The target is a DUF4476 domain-containing protein from Rotaria.

Target sequence: MNSMAFDSLVDSVNETGFSNDRVDIIKTTISAAGIVSPSQVAQLLDLIQFSDGKLEVAKWAFDYIHYYDRALYPSVVGKALPFSDAKAELNEHIRRY

Starting nanobody, numbered sequentially along the chain: QVQLVESGGGLVQPGGSLRLSCAASGFTFKILLANWYRQVPGQGLEWVTSIFIGGVALYADSVKGRFTVSRDNPKSTVSLQMNSLKPEDTGVYYCMAILRGTPGGFHWGQGTQVTVSS

A model of the two together, with the target as the first chain:
């Protein structure tokens, strides 16, 4: 995602009070942009209050990662997940690709 | 409950222009994100454009350079200027927004019909 769109997304998420709304705005914007980086996903996860929302976005966003960046996803995005079972579920999701 | 209302749809000839408007009813709300979608006959919803709190916009490739989204924060409104309209742009146009200070979720309008035809 280009840096202007990403910075604008972060600003909109920070103004959003409800966790489910943060998840919805992030997923909608990633889909609209068509591309996102592992680093950008990790930063967006830090803006989500609850582990289930973080994991939902982490699994969703993988479809929008450029092929050459996908190898970085477990290490970069997995660090933003708070629990080992969430990390394991993400790795299982990625393995199916 | 907040209602979004679209207006400005109609019938225009190919190459014509329309300006759609989307307004939040009642109170002045800060629009955190607004989207335009369209329902083309026989197809699903298609994303058209997004505008963020700071005014930065994203466009679908099919409308880039022809459509311009803008916002008026004091009036809690979003506008879509549609130029160089094509028959393929025909459909029902919906706005969808997240508003600060309302209960969660996306708020949807009821849609406005745009018809591009000779």
């Amino acid at each position: 995602m280009n840096s202007m769109a990403f910075d604008s997304l972060v600003d909109s998420v920070n103004e959003t009070g409800f966790s489910n709304d943060r998840v919805d705005i992030i997923k909608t914007t990633i889909s609209a942009a068509g591309i996102v980086s592992p680093s950008q996903v990790a930063q967006l996860l830090d803006l989500i209050q609850f582990s289930d929302g973080k994991l939902e976005v982490a699994k969703w966003a993988f479809d929008y990662i450029h092929y050459y960046d996908r190898a970085l996803y477990p290490s970069v995005v997995g660090k933003a997940l708070p629990f080992s079972d969430a990390k394991a579920e993400l790795n299982e999701h990625i393995r199916r690709y | 409950q907040v209602q979004l209302v679209e207006s400005g749809g109609g019938l225009v000839q190919p190459g014509g222009s329309l300006r759609l408007s989307c307004a939040a009813s009642g109170f002045t709300f800060k629009i955190l994100l607004a989207n335009w979608y369209r329902q083309v006959p026989g197809q699903g919803l298609e994303w058209v454009t997004s505008i963020f709190i700071g005014g930065v916009a994203l466009y679908a490739d099919s409308v880039k350079g022809r459509f311009t989204v803008s916002r008026d924060n004091p009036k809690s409104t979003v506008s879509l200027q549609m130029n160089s309209l094509k028959p393929e742009d025909t459909g029902v146009y919906y706005c969808m927004a997240i508003l600060r200070g309302t209960p969660g979720g996306f708020h949807w309008g009821q849609g406005t019909q745009v018809t591009v035809s000779s």

All structures and effects on binding described here come from calculation, and none has been measured.

## Variant 1: L58A

L58A is strongly disfavored by the calculation. In the starting design, the binder's Leu58 in CDR2 rests against Ala5 and Ala33 of the target. With alanine there, no reliable complex is predicted. The target's alanines offer only methyl groups, so the binder probably has to supply the reach that closes the gap.

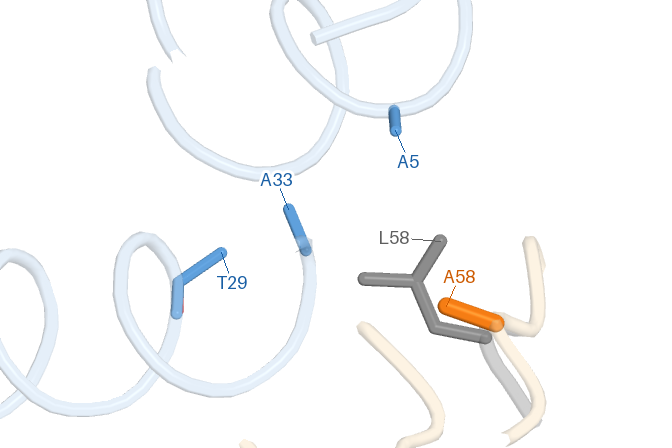
L58A near target Ala5, Thr29 and Ala33, with the old side chain gray, the new one orange and target residues blue. Dashes in these pictures mark polar contacts in a single prediction; the description keeps to bonds found in a majority of the models.

## Variant 2: L32M+I53L

The calculation strongly disfavors L32M+I53L. The binder's Leu32 in CDR1 touches target Glu15 and Thr16, while Ile53 in CDR2 touches Asp11, Ser12 and Glu15. Both make backbone hydrogen bonds to target Ser12. The changes keep the side chains hydrophobic but alter their branching, and the variant has no dependable placement. Either change could be responsible.

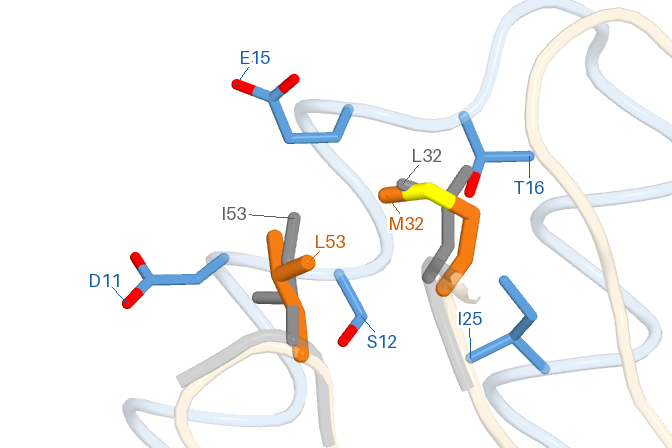
L32M+I53L with target Asp11, Ser12, Glu15, Thr16 and Ile25.

## Variant 3: K30R+S50Y

K30R+S50Y is disfavored. Lys30 in CDR1 forms a salt bridge with target Glu15, and Ser50 in CDR2 only grazes target Ala32. The variant's binding mode is uncertain. Arginine keeps the charge, whereas tyrosine adds a large ring that may crowd the interface, but their effects cannot be separated.

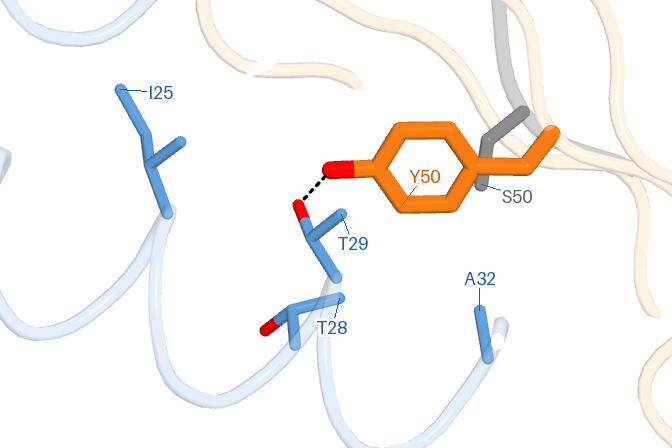
S50Y with target Ile25, Thr28, Thr29 and Ala32.

## Variant 4: L32Q

L32Q is disfavored by a wide margin. Glutamine might seem suited to the polar target residues around the binder's Leu32, namely Ser12, Glu15 and Thr16, yet the model cannot settle on a complex. Leucine may fit the carbon-rich parts of those side chains while holding the backbone in place for its hydrogen bond.

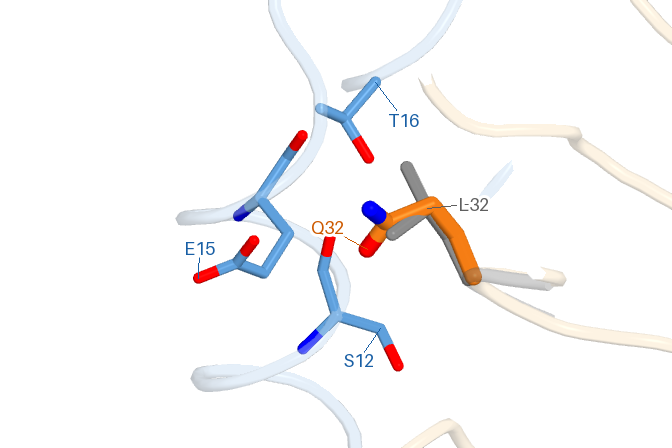
L32Q, overlaid on the earlier design, with target Ser12, Glu15 and Thr16.

## Variant 5: P103M

The calculation disfavors P103M. Pro103 in the binder's CDR3 has no persistent contact with the target, so no lost contact explains why the variant's placement is uncertain. Proline restricts the backbone, and methionine may leave the loop too flexible.

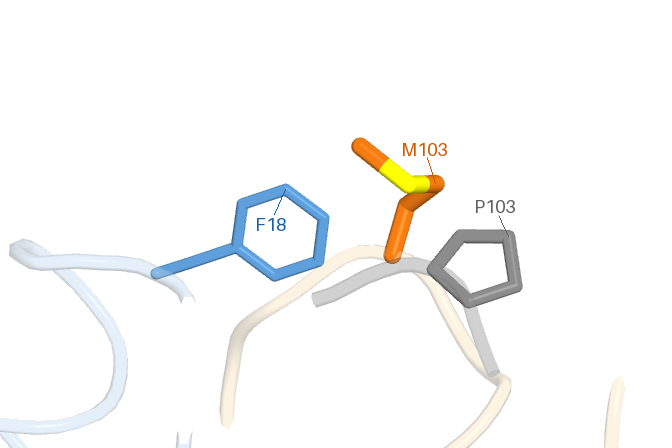
P103M near target Phe18.

## Variant 6: P103I

P103I is also disfavored. Isoleucine is stiffer than methionine, but it too leaves the binder without a clear position on the target. Together these variants suggest that proline's influence on the shape of CDR3 matters more than added hydrophobic surface.

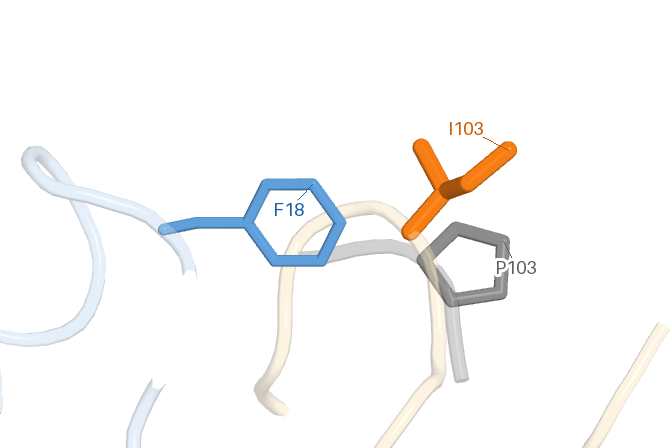
P103I, overlaid on the earlier design, near target Phe18.

## Variant 7: A34G+I53L

A34G+I53L is favored by the calculation and becomes the running best. Position 34 in CDR1 makes no lasting target contact as either alanine or glycine. The binder's Leu53 still touches target Glu15, but lacks isoleucine's contacts with Asp11 and Ser12, including the backbone hydrogen bond.

These local contacts do not explain the gain. Removing the methyl group at position 34 might let neighboring residues settle differently, though neither change is tested alone. Both are carried forward.

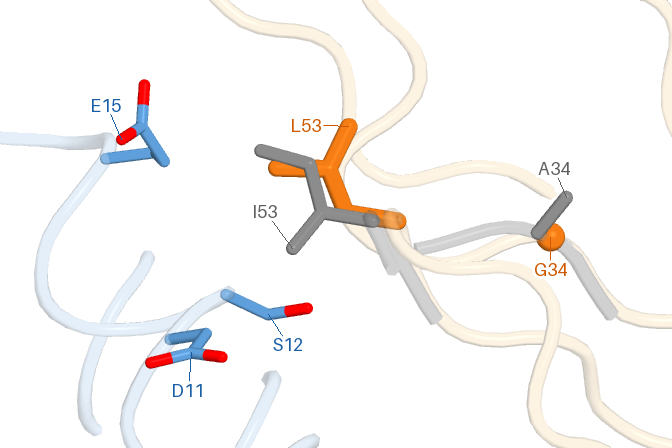
A34G+I53L with target Asp11, Ser12 and Glu15.

## Variant 8: F52P

F52P is heavily disfavored against the new running best. Phe52 in CDR2 lies across target Ser8, Leu9 and Thr29, bridging helical segments. With proline, the predicted complex is unreliable. Proline removes the broad aromatic surface and constrains the backbone, and either effect could disturb the fit.

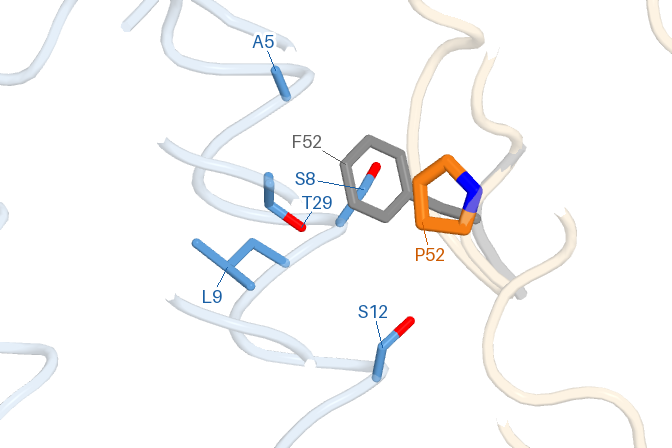
F52P, overlaid on the earlier design, with target Ala5, Ser8, Leu9, Ser12 and Thr29.

## Variant 9: K30E+A57T

The calculation strongly disfavors K30E+A57T. The first change replaces the lysine paired with target Glu15 by a like charge, while the second enlarges Ala57, a CDR2 residue with no regular target contact. No trustworthy arrangement emerges. Repulsion is plausible, but this pair cannot establish it as the cause.

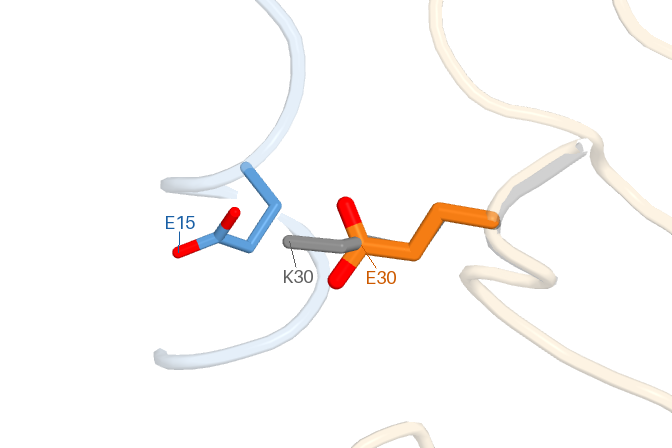
K30E, overlaid on the earlier design, with target Glu15.

## Variant 10: I98L+P103S

I98L+P103S is markedly disfavored. In the running best, Ile98 in CDR3 sits against target Asp21, Asp24 and Ile25, and Pro103 has no steady partner. The variant cannot be placed with confidence. Leucine moves the side chain's branch point, but replacing Pro103 has already been costly by itself, so the cost of I98L is unknown.

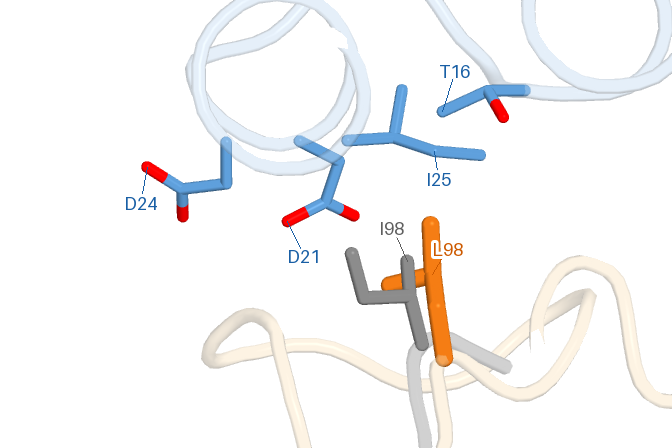
I98L with target Thr16, Asp21, Asp24 and Ile25.

## Variant 11: G104F

G104F is strongly disfavored by the calculation. Gly104 in CDR3 just brushes target Asp21, and phenylalanine leaves the binding mode unresolved. A bulky ring may fit poorly beside that acidic residue, or the loop may need backbone angles that glycine adopts most easily.

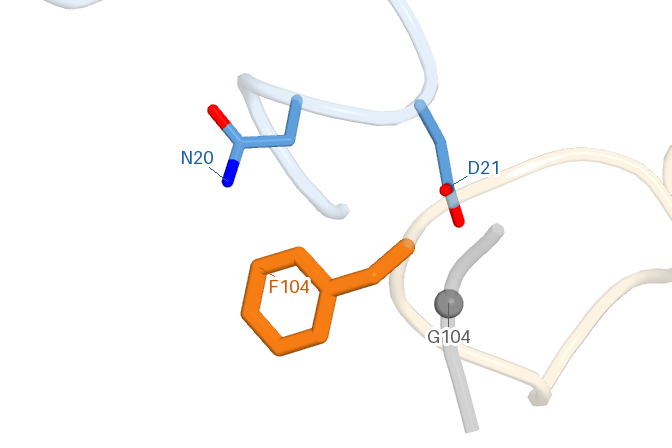
G104F with target Asn20 and Asp21.

## Variant 12: L53K

The calculation disfavors L53K by a large margin. The binder's Leu53 touches target Glu15, so lysine could in principle form a salt bridge, but no convincing complex results. Glu15 already pairs with the binder's Lys30 and Arg100. Another positive charge may be unwelcome where a branched hydrophobic side chain has been sitting.

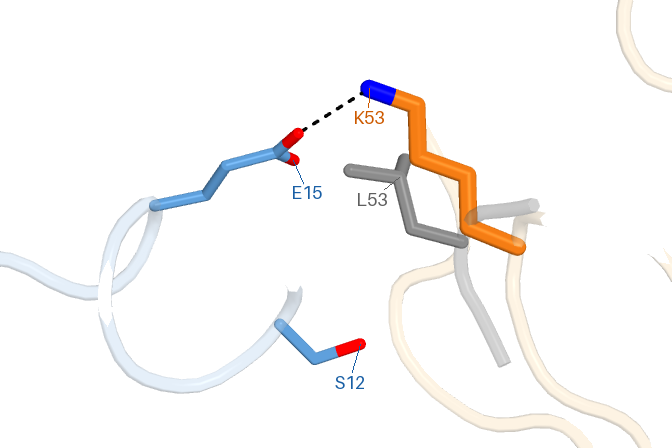
L53K with target Ser12 and Glu15.

## Variant 13: A57T

On its own, A57T is strongly disfavored. The binder's Ala57 has no stable target contact, yet threonine makes the whole placement doubtful. The contacts offer no explanation, although a branched residue might distort this stretch of CDR2. Since A57T alone causes a large loss, variant 9 says little about K30E.

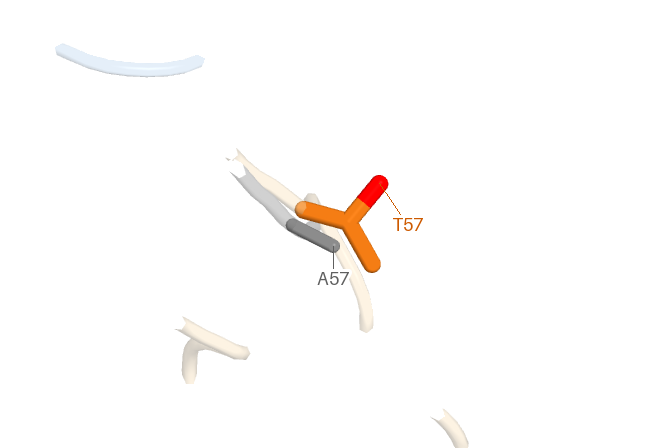
A57T, with no target residue close enough to be drawn.

## Variant 14: L32M+F52Y

L32M+F52Y is sharply disfavored. In the running best, Leu32 reaches target Ile25 as well as Glu15 and Thr16, and keeps its backbone hydrogen bond to Ser12. Phe52 covers target Ser8, Leu9 and Thr29. The variant yields no dependable complex. Methionine loses leucine's branched shape and tyrosine brings a hydroxyl to a partly hydrophobic patch, so either could be at fault.

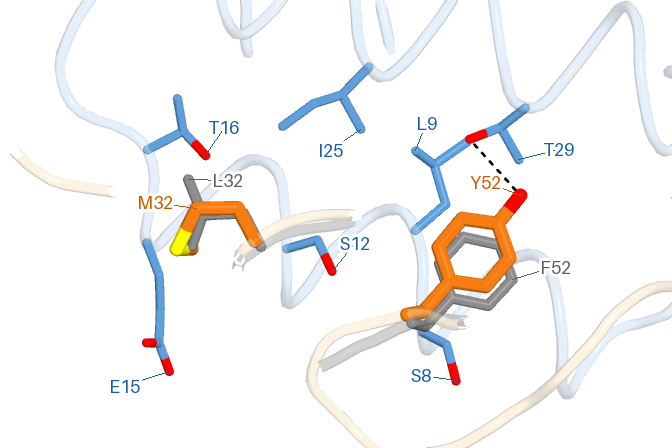
L32M+F52Y with target Ser8, Leu9, Ser12, Glu15, Thr16, Ile25 and Thr29.

## Variant 15: L33R

The calculation heavily disfavors L33R. Leu33 in CDR1 nestles against target Ile25 and Thr28, while the arginine variant finds no clear position. A long, charged side chain is probably hard to bury on this uncharged part of the helix.

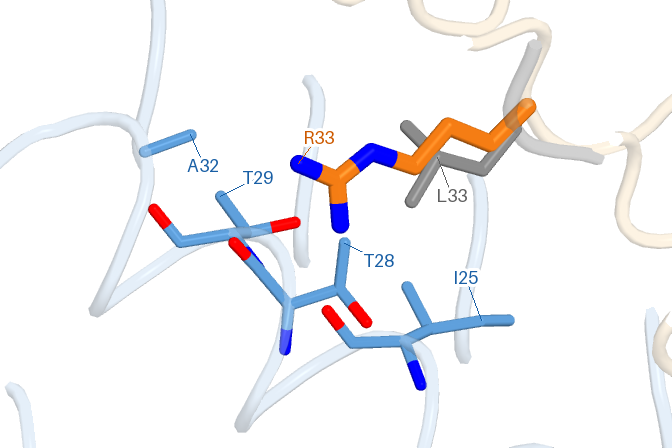
L33R, overlaid on the earlier design, with target Ile25, Thr28, Thr29 and Ala32.

## Variant 16: L32H

L32H is strongly disfavored. It puts a flat, polar ring where the binder's leucine fits among target Ser12, Glu15, Thr16 and Ile25, and the predicted arrangement becomes unreliable. Taken with L32Q, this suggests that the site prefers an aliphatic side chain despite its polar neighbors.

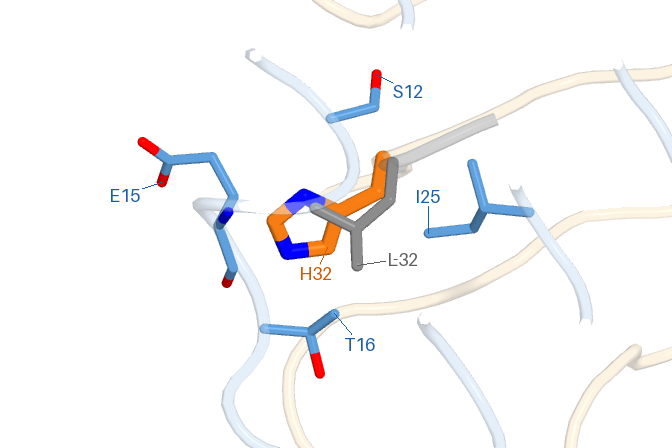
L32H, overlaid on the earlier design, with target Ser12, Glu15, Thr16 and Ile25.

## Variant 17: F106K

F106K is strongly favored by the calculation and joins A34G+I53L in the running best. Phe106 in CDR3 lies against target Asp24, and lysine keeps that contact. No salt bridge is identified, so the contacts alone do not account for the gain. A flexible, positively charged side chain probably suits this acidic spot better than an aromatic ring does.

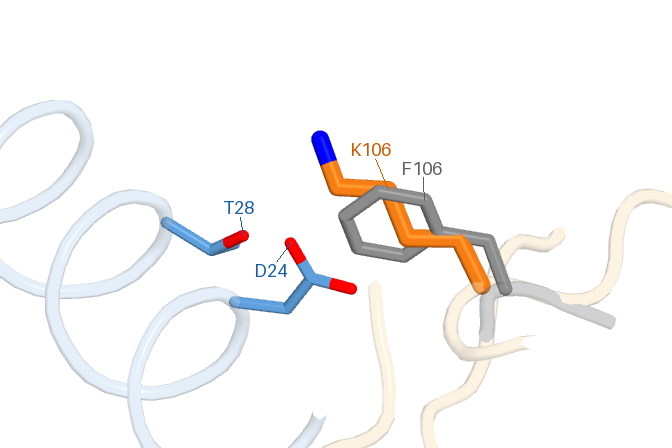
F106K with target Asp24 and Thr28.

## Variant 18: L53V

The calculation favors L53V, which becomes the running best. Where the binder's Leu53 touches only target Glu15, valine also meets Asp11 and Ser12 and restores the backbone hydrogen bond to Ser12. The original isoleucine makes the same contacts. Both residues branch at the beta carbon, which may help seat CDR2 against this helix.

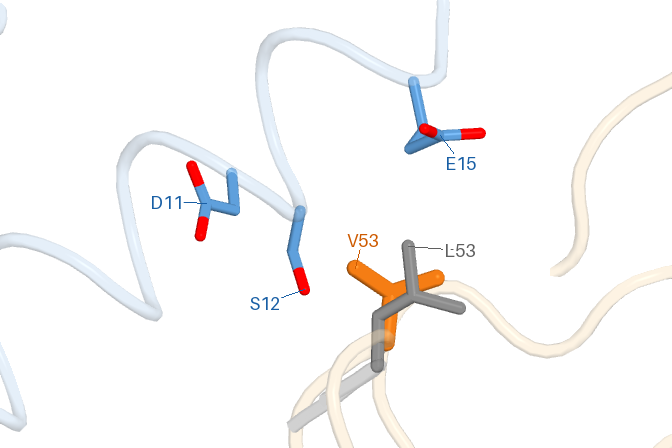
L53V with target Asp11, Ser12 and Glu15.

## The resulting design

The best design overall carries A34G+I53V+F106K relative to the start. It is strongly favored over the starting nanobody, and its interface is predicted with confidence.

Final sequence: QVQLVESGGGLVQPGGSLRLSCAASGFTFKILLGNWYRQVPGQGLEWVTSIFVGGVALYADSVKGRFTVSRDNPKSTVSLQMNSLKPEDTGVYYCMAILRGTPGGKHWGQGTQVTVSS

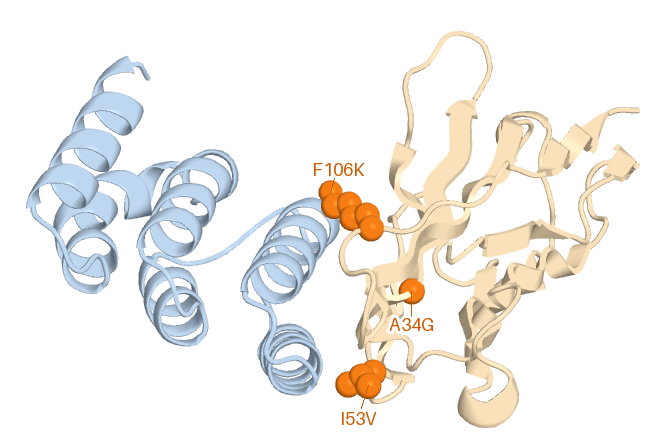
The whole final complex, with the target pale blue, the binder pale orange and side chains that differ from the start as orange spheres.

## What this target wants from a binder

The predictions favor hydrophobic side chains of particular shapes across a mostly helical surface. On the binder, Leu32 and Leu33 share target Ile25, Phe52 spans Ser8, Leu9 and Thr29, and Ile98 meets Asp21, Asp24 and Ile25. Valine is preferred to leucine at position 53, where it shares with Leu32 the backbone hydrogen bonding to target Ser12. The binder's Val56 covers target Met4 and Ser8, and framework Trp47 meets Ala32, though neither is varied here.

Positive charge is favored at specific places. The binder's Lys30 and Arg100 pair with target Glu15, and lysine at position 106, beside target Asp24, gives a large predicted gain. Lysine at binder position 53 and arginine at 33 are both strongly disfavored, so a nearby acidic surface does not justify replacing every hydrophobic contact.

The calculation also argues against polar residues at binder position 32, proline at 52 and alanine at 58, even though Leu58 is not among the final design's main contacts. It favors keeping Ala57, Pro103 and Gly104, which touch the target little or not at all but may hold the binding loops in shape. Gly34 is retained, with its individual contribution unknown.